# Eighteen questions about a minibinder for LptC

The target is the LPS export ABC transporter periplasmic protein LptC from a Saprospiraceae bacterium.

Target sequence: MIRLFYLLFCLPMVIMGCENDIAAVNELFRAFEPGVEIATDIDMLYSDSALVRVRVQGPTLVRHLDKVKPHDEFPDGLHVDFMEIDGTISSTLDAEHGDRFTRDKKVIVRDNVVLQNTKGEKLETNELIWDELKGEVYTDRFVRITKPDEIILAYGFRANQSFTEYELLKVVAKLKADEFQEELKN

Starting binder: GVYVFDEDNNLVEIKNPEPNLIPASYEEQVELIKKKLKLTDEQAKELIDYLSQFFEGYINENGQLLFAKK

Predicted complex (target, then binder):
């Protein structure tokens, strides 16, 4: 009379919450690459209980489970919000490619890299290194800094991740921003 | 407007630019800006590639590199 239906009802409840978009990412799957995990529509929030919150978003995350150098790759770009403890965004980082080396606490971002603060200052470069442990960003590459009144061209840049304090290693040109910025964007 | 790099690496407008400027080739612009700003070949090329979005490069009678706004 009371045979078995409990056993069949208790098992299926654990499967909920997996979000894998299999059909949209076939071009990102290599048929056989052991030690690789792929996720889509990434939205990851990292926090330190004392200091900062960081949000990382991107279309694709490829996790390389390499025995020697495990890392996370963002082959289709990433967006990073650097936040104050109260949740307000102090700066943002955008790039077309990223590699996060979790043991080293470093992220290398490349291609159309844009770092912006809330004061209307923008840094553009082809490569930027984010040291997560120190909360710093830096590059030895060519950089363009756009400020409300000025564009600065330089080689080498170092800043805090909130982009409130920065150094330029070799300034090569300064341009008046009001003569250049808007004429070519339209 | 017509512009030149000053000794502090500012790109500054020349108030009464010379007539009859001679167009500078890409290679001429790279060599001249490399010497003026003491850059490597790679740095000079990157700077000229950026500036060419806004300017055309010229050489005056004195061999100075000048930039005319597009």
């Amino acid at each position: 009379m009371i045979r078995l239906f409990y056993l069949l009802f208790c098992l299926p409840m654990v499967i909920m919450g997996c979000e894998n978009d299999i059909a949209a990412v076939n071009e990102l799957f290599r048929a056989f690459e052991p030690g690789v995990e792929i996720a889509t529509d990434i939205d990851m929030l990292y926090s330190d209980s004392a200091l900062v919150r960081v949000r990382v978003q991107g279309p694709t995350l490829v996790r390389h489970l390499d025995k020697v150098k495990p890392h996370d790759e963002f082959p289709d770009g990433l967006h990073v919000d650097f936040m104050e403890i109260d949740g307000t965004i102090s700066s943002t980082l955008d790039a077309e490619h990223g590699d996060r080396f979790t043991r080293d606490k470093k992220v290398i971002v490349r291609d159309n890299v844009v770092l912006q603060n809330t004061k209307g200052e923008k840094l553009e470069t082809n490569e930027l290194i984010w040291d997560e442990l120190k909360g710093e960003v830096y590059t030895d590459r060519f950089v363009r800094i756009t400020k409300p009144d000025e564009i600065i061209l330089a080689y080498g840049f170092r800043a805090n991740q909130s982009f409130t304090e920065y150094e330029l290693l070799k300034v090569v040109a300064k341009l008046k921003a009001d003569e250049f910025q808007e004429e070519l964007k339209n | 407007g017509v512009y030149v790099f000053d000794e502090d690496n500012n790109l500054v407008e020349i108030k009464n630019p010379e007539p009859n400027l001679i167009p500078a080739s890409y290679e001429e612009q790279v060599e001249l800006i490399k010497k003026k700003l003491k850059l490597t070949d790679e740095q000079a090329k990157e700077l000229i590639d950026y500036l060419s979005q806004f300017f055309e490069g010229y050489i005056n009678e004195n061999g100075q590199l000048l930039f005319a706004k597009k």

Every structure and binding effect described here is inferred by computation rather than observed in an experiment.

## 1. N9G/D49E/Q53K/F54D

Q: Would the N9G/D49E/Q53K/F54D mutant be preferred over the starting binder?

A: No, the starting binder is predicted to bind better and remains the incumbent. Its N9 hydrogen-bonds to the backbone of target V171 and K174, and its F54 rests against target F180 and L184. Binder D49 and Q53 make no steady contact. The mutant cannot be placed confidently, perhaps because glycine loosens a strand or aspartate suits a hydrophobic patch poorly.

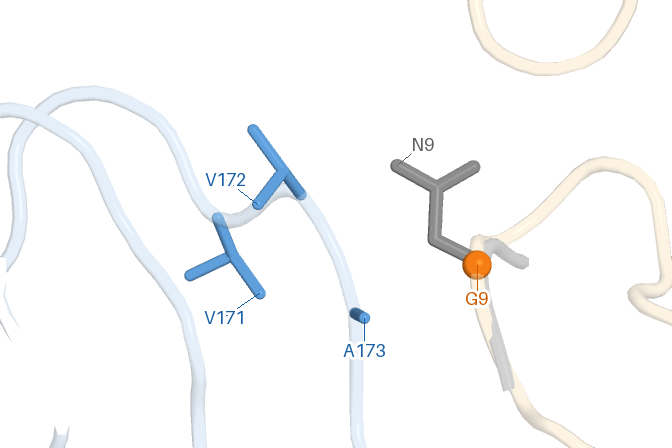
N9G near target V171, V172 and A173, with the old side chain in gray, the new in orange and target residues in blue. Dashes in these pictures mark polar contacts in a single prediction; the text goes by what most predictions agree on, which may be fewer bonds.

## 2. L47V

Q: Should L47V go into the affinity-maturation round?

A: Yes; it is predicted to boost binding, and the mutant becomes the incumbent. In the binder's second helix, L47 grazes target L153 and A173, whereas valine grazes target F142, L153 and V172. Binder N9 moves a hydrogen bond from the backbone of target V171 to V172, and binder N10 eases off target K174. The shorter side chain may let the surfaces settle together differently.

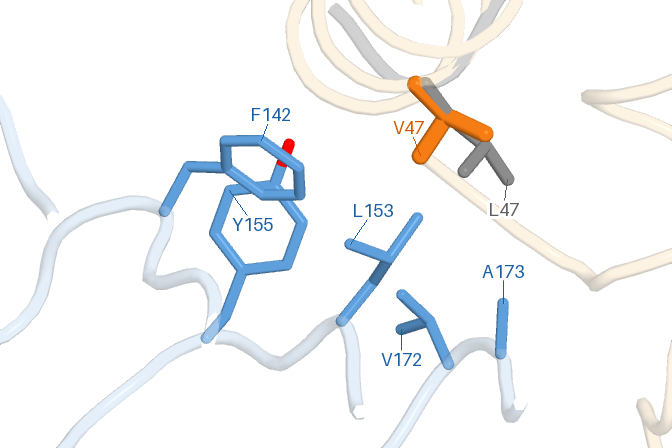
L47V among target F142, L153, Y155, V172 and A173.

## 3. N10D/L11M/Q43T/Y50F

Q: Is N10D/L11M/Q43T/Y50F tolerated without loss of affinity?

A: No, predicted affinity falls, and no reliable pose emerges. In the incumbent's second strand, N10 brushes target K174, while L11 pairs with that residue's backbone and touches target L175. In its second helix, Q43 meets target Y155, and Y50 meets target R144 and L153. Any of the swaps could be responsible.

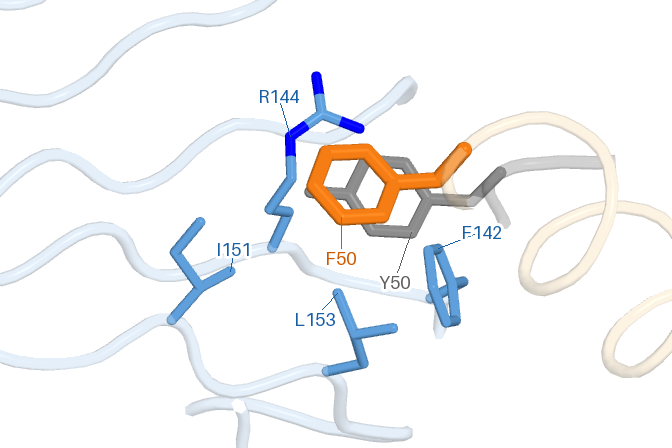
Y50F beside target F142, R144, I151 and L153.

## 4. A24G/E46D

Q: Would A24G/E46D be preferred over the incumbent for engaging the target?

A: Yes, it binds better in the model, and both swaps are carried forward. Binder loop position 24 has no steady target contact before or after. Binder D46, like the longer glutamate, lies against target F142 and Y155 and hydrogen-bonds to the latter. These contacts do not explain the gain.

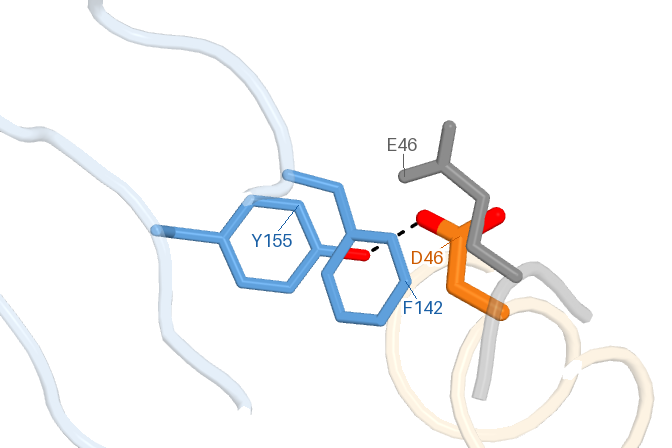
E46D with target F142 and Y155.

## 5. F5A/L37F/Q43K/F54L

Q: Does F5A/L37F/Q43K/F54L belong in affinity maturation?

A: No; it is expected to undermine binding severely, and its placement is uncertain. Binder F5 covers target A173, binder L37 skims target V172 and A173, and binder F54 meets target F180. Binder Q43 hydrogen-bonds to target K170, which might repel a lysine. Losing two aromatic rings could add to the cost.

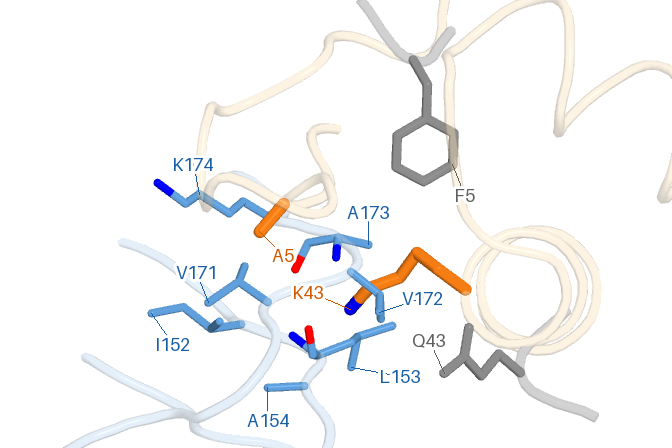
Q43K and F5A laid onto the incumbent's pose, near target L153, V172 and A173.

## 6. N10D/L11R/E42D/Y50W

Q: Can the binder take N10D/L11R/E42D/Y50W without losing affinity?

A: No, computed affinity drops sharply, with no dependable pose. Binder N10 and E42 make only glancing contacts, so suspicion falls on the other swaps. L11R puts a charge where leucine meets target L175, and Y50W enlarges a ring already lying against target R144, I151 and L153.

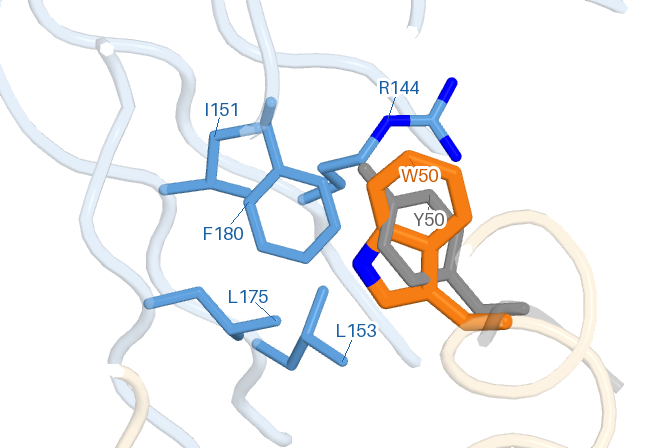
Y50W among target R144, I151, L153, L175 and F180.

## 7. N10M/Y50E

Q: Would N10M/Y50E engage the target better than the incumbent?

A: No, the incumbent is predicted to bind better. The new contacts look attractive: binder M10 reaches target K174 and L175, while binder E50 forms a salt bridge with target R144 and touches target F142 and L153. However, contact with target I151 disappears. A salt bridge may not repay the loss of an aromatic ring on this largely hydrophobic patch.

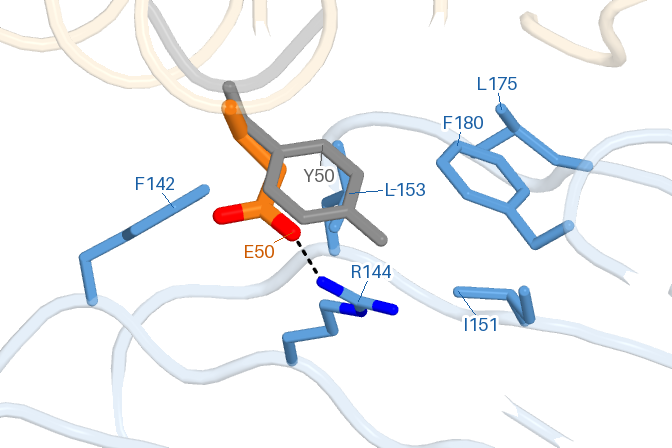
Y50E with target F142, R144, I151 and L153.

## 8. L51F

Q: Should L51F go forward into affinity maturation?

A: No; modelled binding is far weaker, and the mutant finds no convincing pose. L51, in the binder's second helix, nestles against target L175. Phenylalanine is also hydrophobic, so the likely problem is fitting its larger, rigid ring.

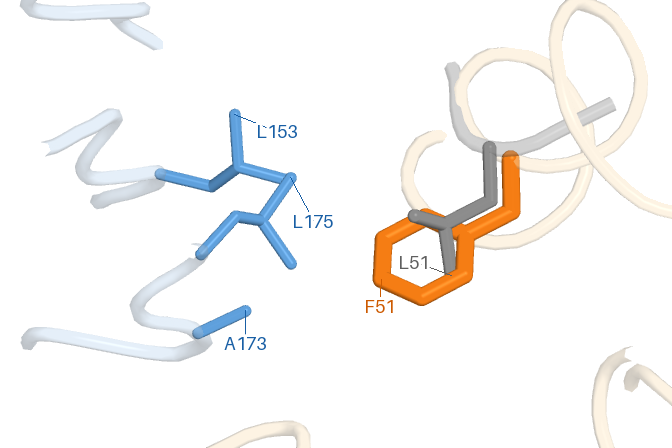
L51F near target L153, A173 and L175.

## 9. V47M

Q: Is V47M tolerated with affinity intact?

A: No, the predicted loss is large. Binder V47 now sits against target L153, whereas methionine leaves the pose unresolved. Since valine also outperforms leucine, this site seems to favor a compact side chain over a longer one.

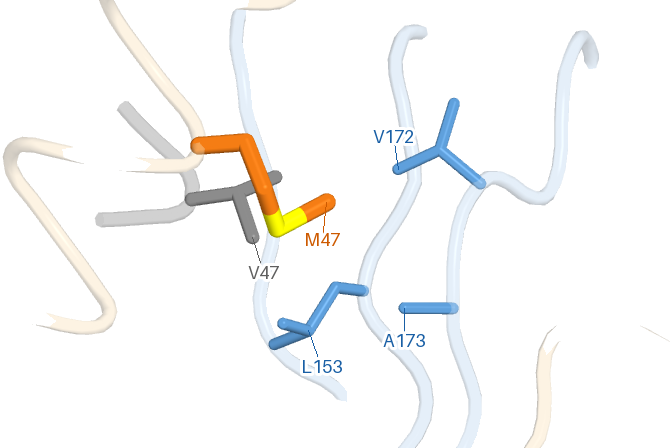
V47M near target L153, V172 and A173.

## 10. D46Y

Q: Would the D46Y mutant be preferred over the incumbent?

A: No, the incumbent is computed to bind far better. Its D46 touches target F142 and hydrogen-bonds to target Y155, while the mutant has no trustworthy placement. With the rest of the binder unchanged, a bulky ring may be hard to accommodate.

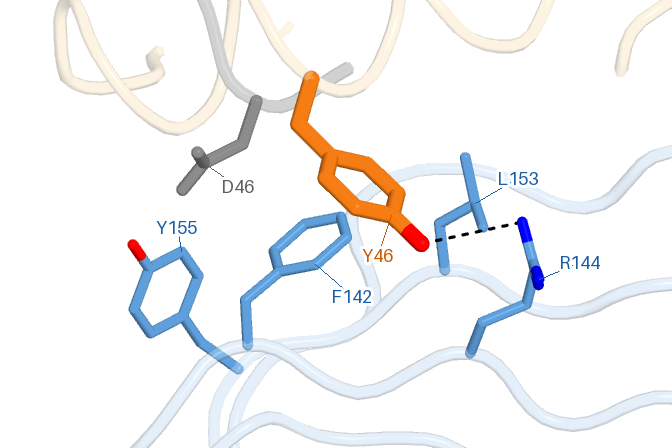
D46Y beside target F142, R144, L153 and Y155.

## 11. N9D/N10Y

Q: Should N9D/N10Y go into the affinity-maturation round?

A: No; the pair is predicted to weaken this incumbent's binding. Binder Y10 gains a hydrogen bond to target E150 and leans on target K174. Binder D9 keeps its backbone pairing with target K174 but loses the hydrogen bond to the backbone of target V172. Aspartate lacks asparagine's side-chain donor, and that loss may outweigh the tyrosine's gains.

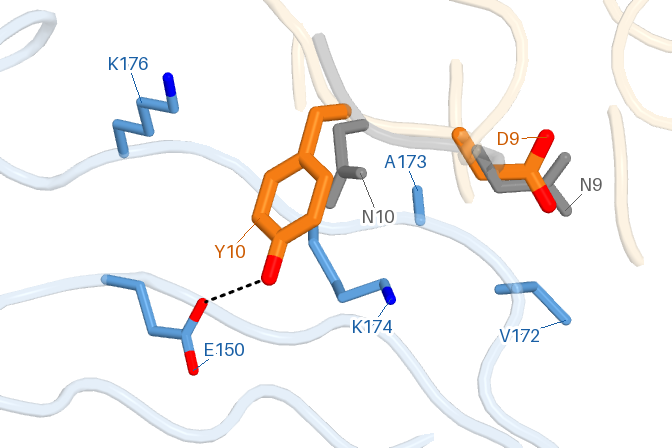
N9D/N10Y with target E150, V172, A173, K174 and K176.

## 12. F54V

Q: Is F54V tolerated without loss of affinity?

A: No, affinity is lost in the model. From the binder's second helix, valine still reaches target F180 and also touches target E183. It probably covers the target's ring less fully than phenylalanine does.

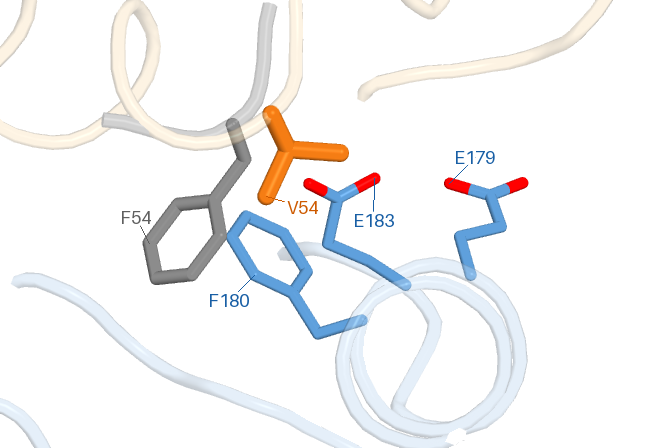
F54V beside target E179, F180 and E183.

## 13. F54W

Q: Would F54W be the better choice for engaging the target?

A: No, predicted binding favors the incumbent. Both rings lie against target F180, so the contacts offer no explanation. With smaller valine and larger tryptophan both losing, phenylalanine may be the closest fit.

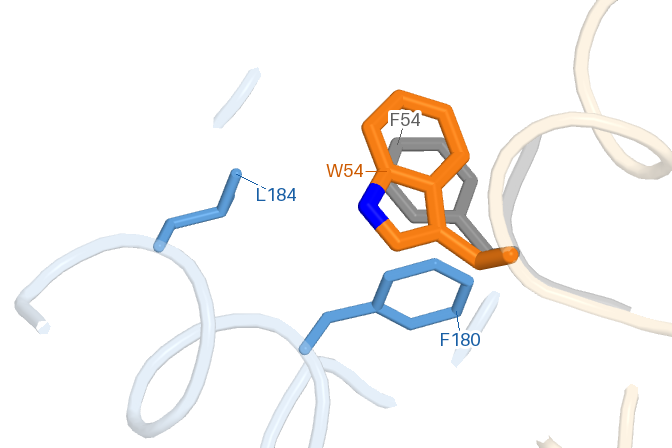
F54W beside target F180 and L184.

## 14. Y3H/V47A/F55L/K69R

Q: Should affinity maturation take up Y3H/V47A/F55L/K69R?

A: No; binding is expected to suffer greatly, and no clear pose is found. Binder Y3, V47 and F55 contact target E179, L153 and F180 respectively, while binder K69 just reaches target E179. Shrinking three packing side chains together plausibly leaves gaps.

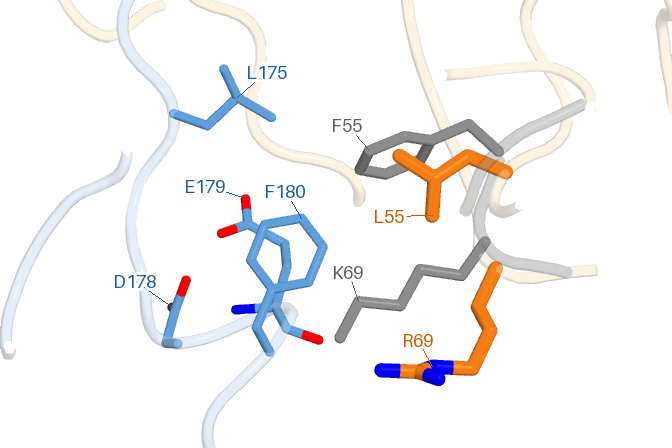
K69R and F55L laid onto the incumbent's pose, with target L175, D178, E179 and F180.

## 15. Y3D/F5L/K38L/Y50H

Q: Does affinity survive Y3D/F5L/K38L/Y50H?

A: No, it is predicted to fall steeply, and the pose is uncertain. Y3D brings a negative charge toward target E179, F5L removes the ring over target A173, and Y50H offers target I151 and L153 a smaller, more polar partner. Binder loop residue K38 only skims target K170. No swap can be singled out.

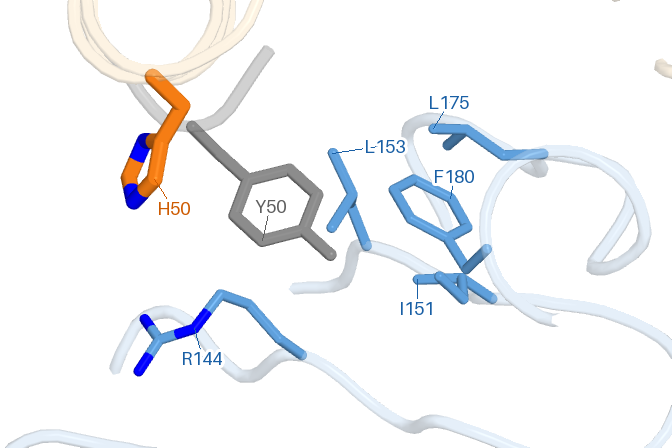
Y50H laid onto the incumbent's pose, near target R144, I151 and L153.

## 16. N9D/L39E/Y50F/F54W

Q: Would N9D/L39E/Y50F/F54W be preferred over the incumbent?

A: No, the incumbent is modelled to bind better. The mutant shifts position, with binder L11 pairing with the backbone of target V172 instead of K174. Binder D9 forms a salt bridge with target K170, and binder residue 39 leaves target V172 for Y155. Binder F50 slides toward target E124 and T125, while binder W54 adds target R144 and I151. These contacts apparently cannot replace the original strand alignment and the lost packing of binder Y3 and F5.

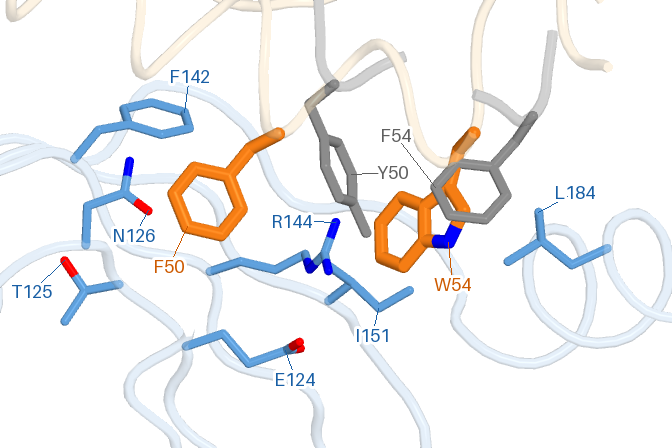
Y50F and F54W with target E124, T125, F142, R144 and I151.

## 17. N9D/N10Y/L37K/D46Y

Q: Should N9D/N10Y/L37K/D46Y go into the affinity-maturation round?

A: Yes; it is predicted to boost binding greatly, and the mutant becomes the incumbent. Binder D9 keeps the backbone pairing with target K174, and binder Y10 hydrogen-bonds to target E150 while lying along target K174 and K176. Binder Y46 meets the rings of target F142 and Y155. K37, in the binder's first helix, hydrogen-bonds to the backbone of target V172, which leucine's side chain cannot do. Binder L11 and V47 gain packing, while binder L39 and Y50 lose some.

N9D/N10Y and D46Y each lose when tried separately. K37 may compensate by replacing the bond that N9D gives up, but L37K is never tested alone, so the credit belongs to the combination.

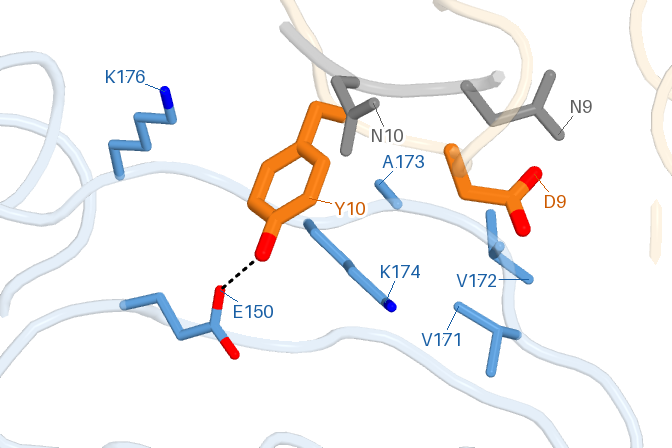
N9D/N10Y with target E150, V171, V172, K174 and K176.

## 18. D41E

Q: Is D41E tolerated without loss of affinity?

A: Yes, predicted affinity is about the same, and the incumbent stays. Neither acid makes steady target contact from this spot on the binder's second helix, and the charge is unchanged.

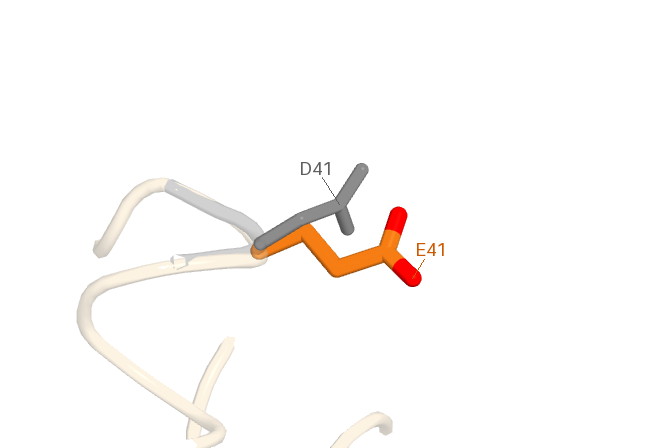
D41E, with no target residue close enough to draw.

## What this target wants from a binder

The best design carries N9D/N10Y/A24G/L37K/E46Y/L47V. It has a confidently modelled interface and is predicted to bind far better than the start.

Final binder: GVYVFDEDDYLVEIKNPEPNLIPGSYEEQVELIKKKKKLTDEQAKYVIDYLSQFFEGYINENGQLLFAKK

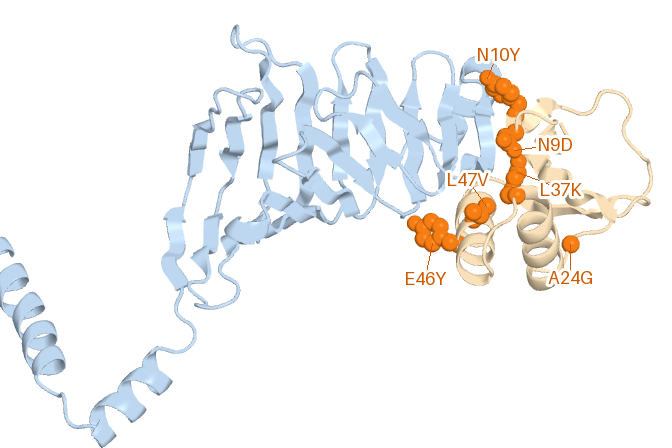
The final complex, with the target pale blue, the binder pale orange and side chains that differ from the start as orange spheres.

The predictions favor a binder strand whose positions 9 and 11 pair with the backbone of target K174, plus a side-chain donor for the backbone of target V172, supplied by binder N9 or K37. Binder D9, Y10 and Y46 are favored only in the combination that includes K37.

They also favor closely fitted hydrophobic side chains on the binder: compact valine at 47, leucine at 51, tyrosine at 50 over target L153, and phenylalanine at 54 against the target helix spanning F180 to L184. The binder's aromatic Y3, F5 and F55 are retained too, though they are only ever changed alongside other swaps.

The predictions discourage extra bulk at binder positions 47 and 51, a smaller or larger residue at 54, and combinations that put charges on hydrophobic patches or shift the strand pairing.